Tuning a nanobody against an archaeal radical SAM protein

The target, a radical SAM protein from Archaea or possibly one domain of it: MGEGREPPLLVVSTLVVPHYVDEHEIFNIANYIAEINPETPYVLLAFAPQHLMHDVPTTSRRQMEKVYKAAQEAGLKNIYIGNPWLLR

The starting nanobody: QVQLVESGGGLVQAGGSLRLSCAVSGRTSSIYLMGWFRQAPGKEREFVATISWKRGLTLYADSVKGRFTISRDTAKNMVFLQMNSLKIEDTALYYCAVSTTPRSGGTNLPSTYDYWGQGTQVTVSS

This is the structural model for those sequences.
């Protein structure tokens, strides 16, 4: 086969900022990714507030579960949780 | 340009069922998401359900989960909302909406959708 090499892999990630990113946004993003390639790795990153976002809480375990399920329901096959030590 | 026409609304007793239909015409090859929204008098337009066009995957508002089912027929360019176990609070003007351009935003936000139908009235009586 003259085309034995696979194309470069893309990894997509979304920072799950409470109050700004919810299951509806993740479903939309994940659906878009899945229409291109449902095997695309998708990383859901837990957020913790830094110098710039004092009033926004850390991503909760419950919120991460909701967005993870939304990515699954949108048809993605490879979903990963980043910064899992931040989840409460 | 895409045009949407809803049908199937009417008067129904609480506990009853209705099926709404939405016919899509025009440039239908670009359909990305379809959704149903509703608006009760004096309230803002509220998300009900969305379906991804190519993959047929769905997301529902918590208030309708388990009672309503969104589905689509890509051959006929139609989307449906099967509404079971209707409650008085489901009374509203129901809108069909389509997104033809993938964009950032939540599927529950009206701004995610480009084109809208005129709405079909659903009235649930006790």
């Amino acid at each position: 086969m003259g085309e034995g090499r696979e194309p470069p892999l893309l990894v997509v990630s979304t920072l799950v900022v409470p109050h700004y990113v919810d299951e509806h946004e993740i479903f939309n993003i994940a659906n878009y990714i899945a229409e291109i390639n449902p095997e695309t790795p998708y990383v859901l990153l837990a957020f913790a507030p830094q110098h710039l976002m004092h009033d926004v809480p850390t991503t909760s375990r419950r919120q991460m579960e909701k967005v993870y399920k939304a990515a699954q329901e949108a048809g993605l096959k490879n979903i990963y949780i980043g910064n899992p030590w931040l989840l409460r | 340009q895409v045009q949407l026409v809803e049908s199937g609304g009417g008067l129904v007793q609480a506990g009853g069922s209705l099926r709404l239909s939405c016919a899509v015409s025009g440039r239908t090859s670009s359909i990305y998401l379809m959704g149903w929204f509703r608006q009760a008098p004096g309230k803002e337009r509220e998300f009900v359900a969305t379906i991804s066009w190519k993959r047929g995957l769905t997301l529902y508002a918590d208030s309708v989960k388990g009672r309503f089912t969104i589905s689509r027929d890509t051959a006929k360019n139609m989307v449906f909302l099967q509404m079971n176990s209707l409650k008085i609070e489901d009374t509203a003007l129901y809108y069909c909406a389509v997104s033809t351009t993938p964009r950032s935003g939540g599927t529950n936000l009206p701004s995610t959708y480009d084109y809208w139908g005129q709405g079909t009235q659903v009235t649930v009586s006790s």

The site was mostly helical, spanning target residues E23 to E35, with E73, A74 and the loop residue G75 alongside. The nanobody's CDR1 lay against target N31, Y32 and E35, CDR2 reached from F27 to G75, and CDR3 covered H24 and N28. Numbering runs sequentially along each chain, not by an antibody scheme. All structures and effects on binding here came from computational prediction, not measurement.

The first round tried L57M in CDR2, where leucine rested on target E73 and A74. The computed result was tighter binding, and this became the working design. Methionine lay against target F27, A74 and G75, its flexible chain probably reaching the aromatic ring more easily.

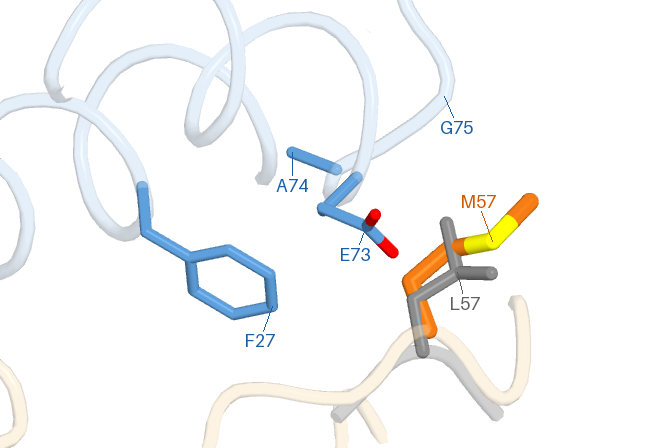
L57M near target F27, E73, A74 and G75, with the old side chain gray, the new one orange and target residues blue. These views use one predicted model apiece and draw its polar contacts as dashes; a bond that most other predictions lack is treated as absent in the text.

Next came M57G+P102W+T112I, removing that methionine and changing two CDR3 residues: P102, which lay on target Y32, and T112, which grazed N28. The predicted effect was favorable, and all three were carried forward. W102 packed against target N28 and Y32 and hydrogen-bonded to N28's side chain and backbone. G57 and I112 made only glancing contact, while binder T58 gained hydrogen bonds to target E73 and T107 lost one to H24. Tryptophan's broad ring and NH donor offered an attractive explanation, but no variant isolated it.

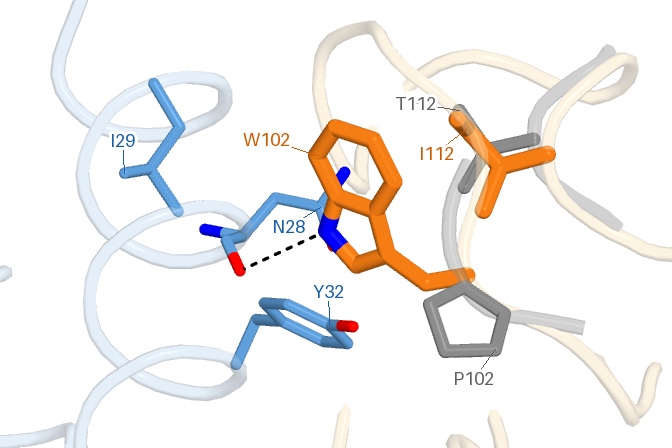
P102W and T112I with target N28, I29 and Y32.

S104R replaced a CDR3 serine that just brushed target N28. It was predicted to leave binding about unchanged and was not kept. Arginine also only brushed N28, suggesting this side chain lay outside the main interface.

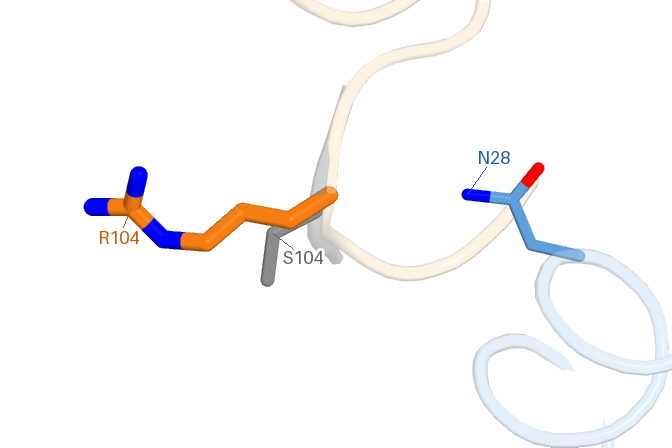
S104R beside target N28.

Y32I+R55Q+G105K touched all three loops. Binder Y32 had hydrogen-bonded to target N28, N31 and Y32 and rested on E35. R55 had bonded to the backbone of target A34 and A74 and lain along A34, E35 and P38, while G105's backbone bonded to N28. In the model the combination seemed not to matter, and the working design stood. I32 hardly reached the target, Q55 rested on A34 and A74, and K105 kept the backbone bond. Either the lost hydrogen bonds were worth little, or gains such as W102 reaching target I29 offset them.

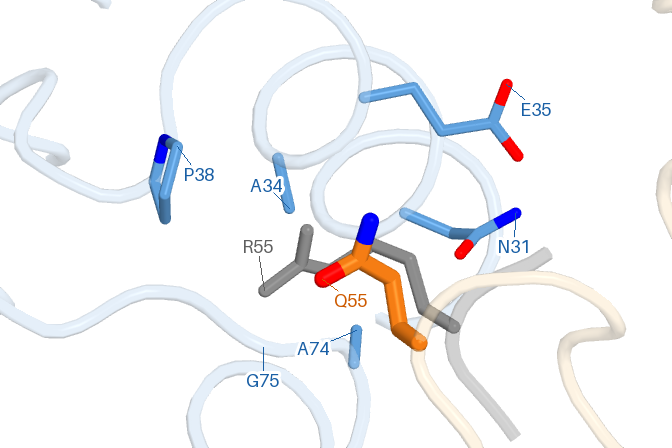
R55Q among target N31, A34, E35, P38, A74 and G75.

G57D put an acid where glycine skimmed target F27 and E73. The variant was expected to bind far more weakly than the working design, and no reliable pose emerged. Since leucine and methionine had fitted here earlier, the likelier problem was a carboxylate close to E73 and a nonpolar ring.

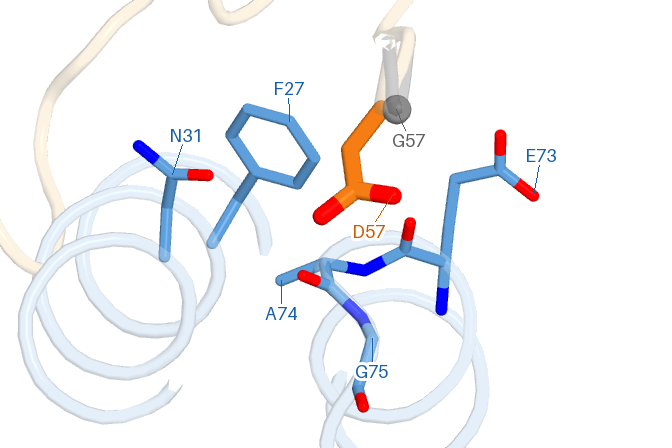
G57D laid onto the working design's pose, near target F27, E73 and A74.

G57A+G105F+G106T filled in three glycines: G57 by target F27 and E73, G105 bonded to N28, and G106 grazing H24 and E25. Given these, the binder was predicted to bind far worse. A57 packed against target F27 and A74, T106 against H24 and E25, and F105 kept its backbone bond, but binder T58 lost its bonds to E73. The added side chains may have shifted loops that relied on glycine's flexibility.

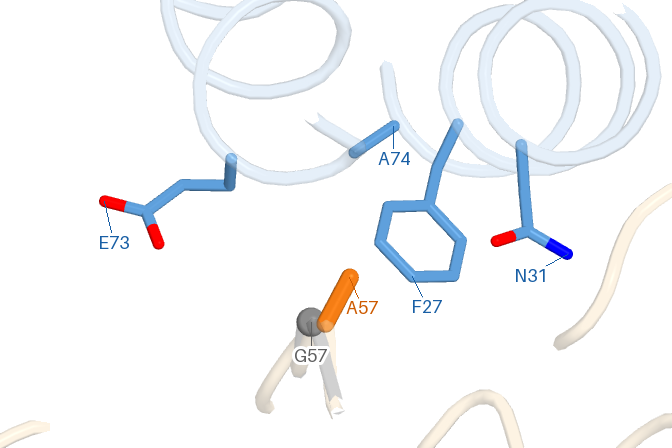
G57A with target F27, N31, E73 and A74.

T58H+T107H replaced two threonines. T58 had hydrogen-bonded to target E73 through backbone and side chain, while T107 made a backbone-to-backbone bond with H24 and rested on N28. Computed binding was much weaker. H58 kept only its backbone bond, and H107 contacted target F27 and N28 but lost the bond to H24. The larger ring may have pushed CDR3 off the helix.

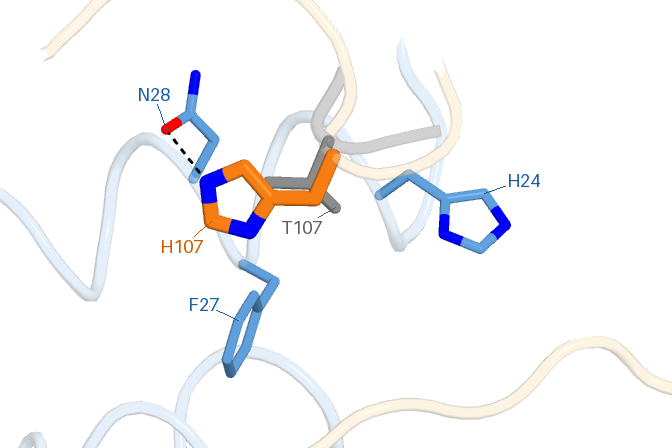
T107H with target H24, F27 and N28.

R103E reversed the charge of a CDR3 residue whose backbone bonded to target N28. The predicted effect was neutral, and it was not adopted. Glutamate made the same bond, so the side chain probably contributed little.

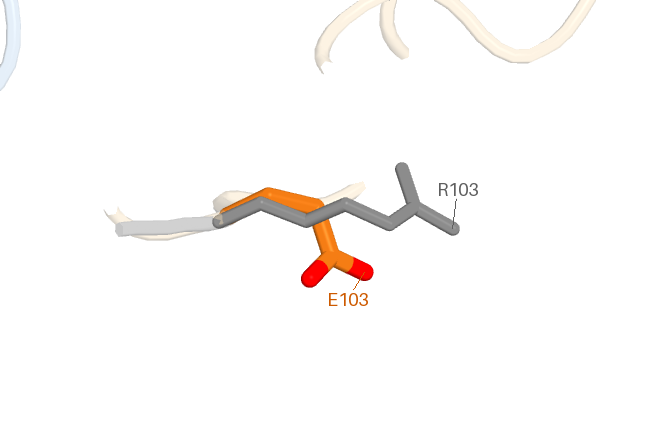
R103E, with no target residue close enough to draw.

Y32F+R55K+G57K took the hydroxyl from the binder tyrosine bonded to target N28, N31 and Y32, changed the arginine bonded to A34 and A74, and placed lysine beside F27 and E73. This was predicted to weaken binding greatly, and the complex could not be modelled with confidence. Positions 32 and 55 had tolerated larger changes, so suspicion fell on a charge at 57, though lysine was never tested alone.

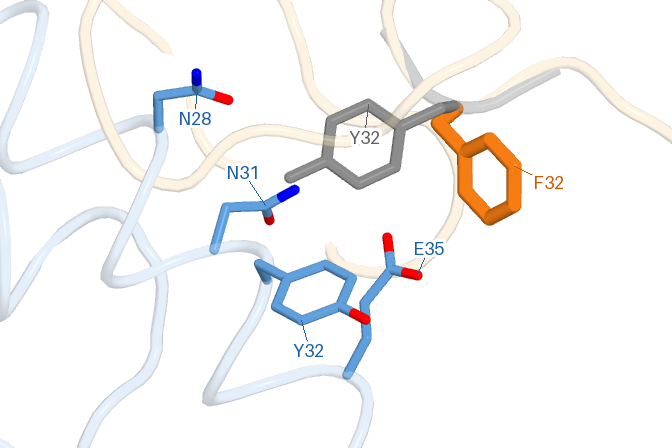
Y32F laid onto the working design's pose, with target N28, N31, Y32 and E35.

N108G removed a CDR3 side chain lying against target H24. It seemed to make no difference to computed binding and was left behind. Glycine bonded to H24 through its backbone and T107 regained its own side-chain bond there, perhaps compensating for the lost packing.

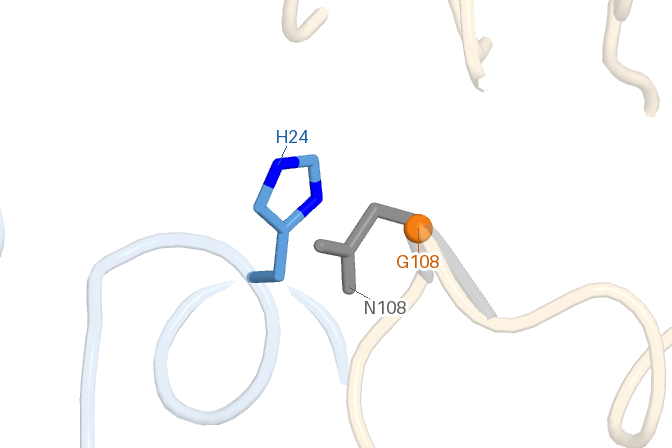
N108G beside target H24.

R55L+G105P+G106F altered the arginine on target A34, E35 and A74 and the glycine pair by N28, H24 and E25. The variant was expected to bind far less well, and it had no trustworthy pose. Proline lacks a backbone NH and restricts the chain, so with phenylalanine next door it may have disrupted the CDR3 turn. Leucine's share could not be separated.

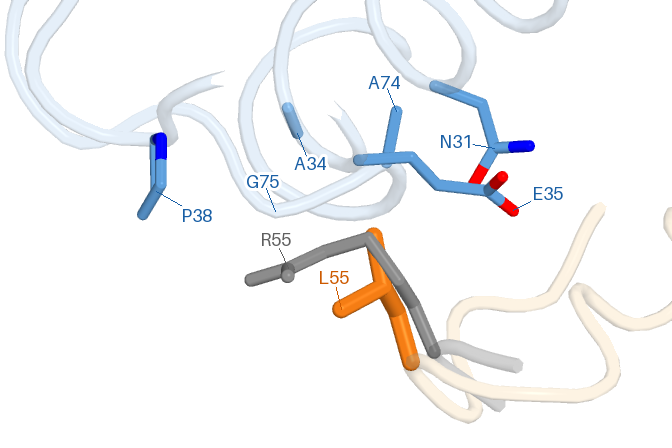
R55L with target N31, A34, E35, P38, A74 and G75.

L33Y+T107Y enlarged a CDR1 leucine that lightly touched target F27, N28 and N31, along with the threonine bonded to H24. With these, predicted binding was far worse. Y33 packed against all three residues and hydrogen-bonded to N28 and N31, but binder Y32 lost much of its hold and Y107 lost the backbone bond to H24. As with histidine, a ring at 107 may have been too bulky, and the added contacts did not rescue the design.

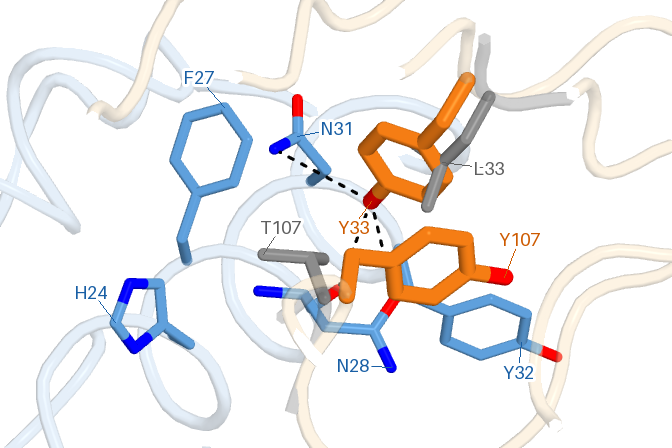
L33Y and T107Y with target H24, F27, N28, N31 and Y32.

R103Q returned to the arginine whose backbone bonded to target N28. Computed binding was essentially unaltered, and arginine stayed. The bond persisted, so positive, negative and neutral side chains had all served about equally.

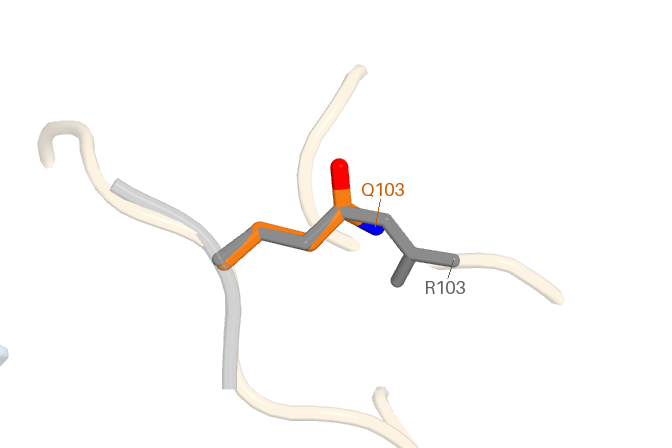
R103Q, with no target residue near enough to show.

T58Q+L59V+G105N changed the threonine bonded to target E73, the CDR2 leucine spanning E23, H24 and F27, and the glycine bonded to N28. The predicted effect was strongly unfavorable, with no dependable pose. Valine may have been too short to cover leucine's patch, but there were no modelled contacts to check that against.

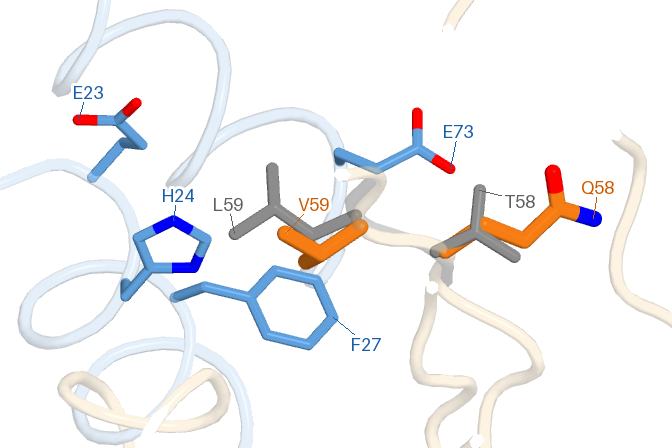
L59V and T58Q laid onto the working design's pose, with target E23, H24, F27 and E73.

T58F, on its own, removed the hydroxyl that bonded to target E73. It was predicted to leave binding much as it was and was not kept. Phenylalanine held the backbone bond and lay against E73. The hydroxyl was apparently replaceable, which pointed toward the accompanying mutations in the T58H and T58Q rounds.

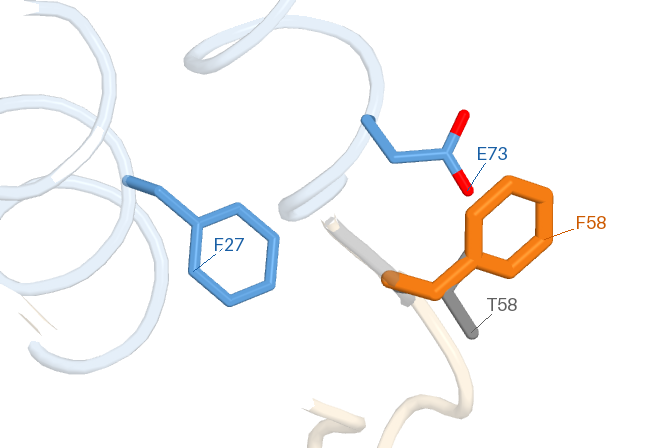
T58F with target F27 and E73.

G57D+N108L combined the aspartate by target F27 and E73 with a change to the asparagine resting on H24. In the model this seemed to hurt binding badly, and no pose was convincing. G57D alone had done the same, so little could be learned about N108L.

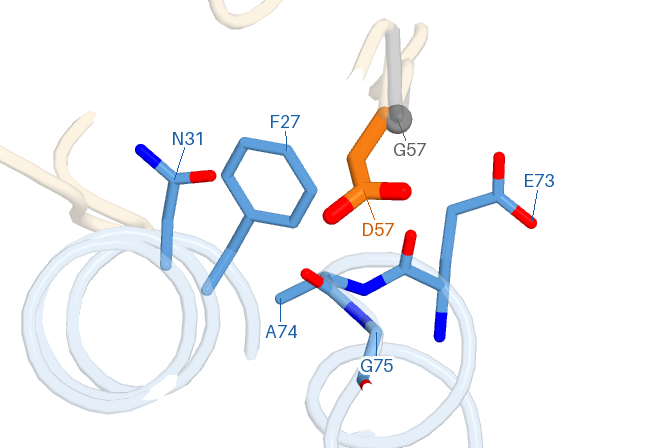
G57D laid onto the working design's pose, with target F27, N31, E73, A74 and G75.

L33V+W102F+N108E changed the leucine near target N31, the tryptophan on N28 and Y32, and the asparagine on H24. The variant was expected to bind more weakly than the working design. V33 rested on target N31, and F102 kept the packing but could not hydrogen-bond to N28. E108 sat close to target D22, like charge against like, and binder D62 lost a salt bridge to target K66. Any of these losses could have contributed.

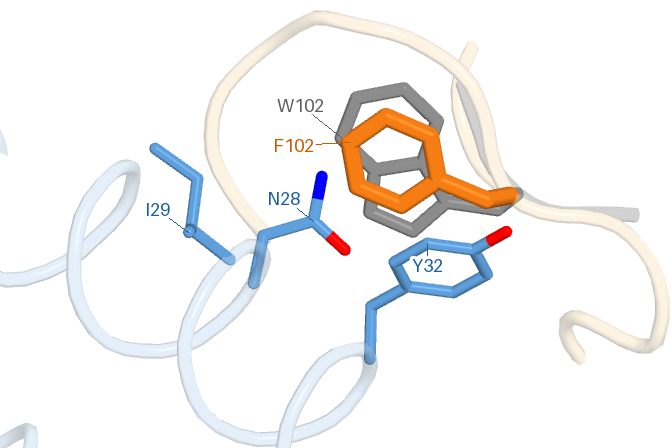
W102F with target N28, I29 and Y32.

R55F+G105L+I112S replaced the arginine bonded to target A34 and A74, the glycine bonded to N28, and the isoleucine grazing N28. So mutated, the binder was predicted to bind worse. F55 spread over target A34, E35, P38, A74 and G75, L105 kept the backbone bond, and S112 had no lasting contact. Binder Y32 and T58 lost hydrogen bonds, perhaps because the added bulk displaced the loops, but the contacts singled out no cause.

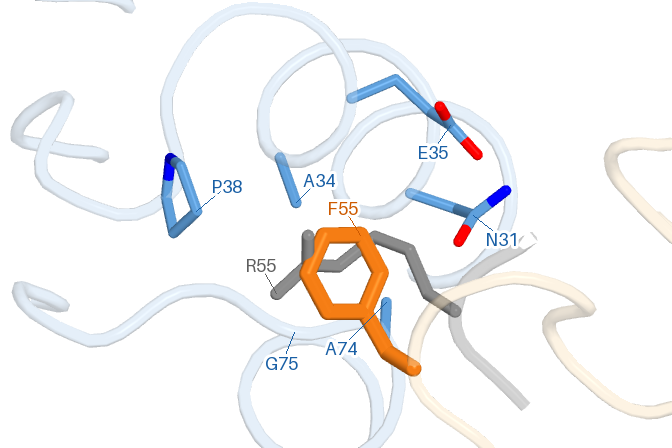
R55F among target N31, A34, E35, P38, A74 and G75.

Y32S+R55L shortened the binder tyrosine bonded to target N28, N31 and Y32, and replaced the arginine lying along A34, E35 and P38. Computed binding was tighter, and this became the working design. S32 hydrogen-bonded to target N31 and E35, L55 packed against A34 and E35, and binder L33 settled onto N31. Smaller side chains may have let the loops sit closer, though neither mutation was tested alone. Leucine's presence here also suggested that the glycine mutations had caused the trouble in R55L+G105P+G106F.

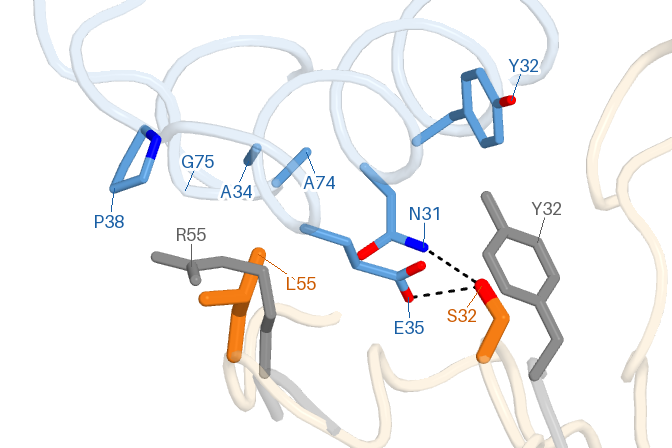
R55L and Y32S with target N31, Y32, A34, E35, P38, A74 and G75.

That design, Y32S+R55L+L57G+P102W+T112I relative to the start, was the best overall, with a confidently modelled interface and far better predicted binding than the original nanobody.

Its sequence: QVQLVESGGGLVQAGGSLRLSCAVSGRTSSISLMGWFRQAPGKEREFVATISWKLGGTLYADSVKGRFTISRDTAKNMVFLQMNSLKIEDTALYYCAVSTTWRSGGTNLPSIYDYWGQGTQVTVSS

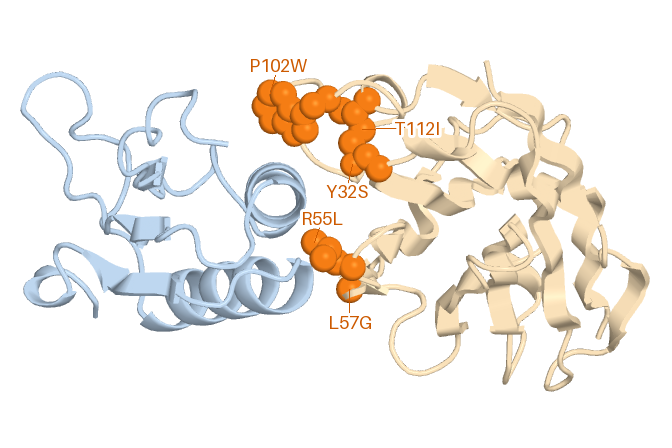
The final complex, target pale blue and binder pale orange, with side chains that differ from the start as orange spheres.

The predictions favored a binder that met the target's N28 and N31 with hydrogen bonds and covered the neighboring helix surface with nonpolar groups. In CDR3, that meant tryptophan at 102, pairing a ring on target Y32 with a donor for N28, backbone bonds to N28 from 103 and 105, and a compact threonine at 107 against H24. In CDR1 and CDR2, it meant serine at 32 for target N31 and E35 together with leucine at 55 on A34 and E35, glycine at 57, a backbone bond from 58 to E73, and leucine at 59 across E23, H24 and F27. Binder F47, T50, S52 and K54, never varied, completed the surface.

Positions 103 and 104 were tolerant, and 58 accepted a ring. The clearest thing to avoid was aspartate at 57. On the weaker evidence of combined mutations, the predictions also disfavored lysine there, rings at 107, replacing both glycines at 105 and 106, and an acid at 108 near target D22.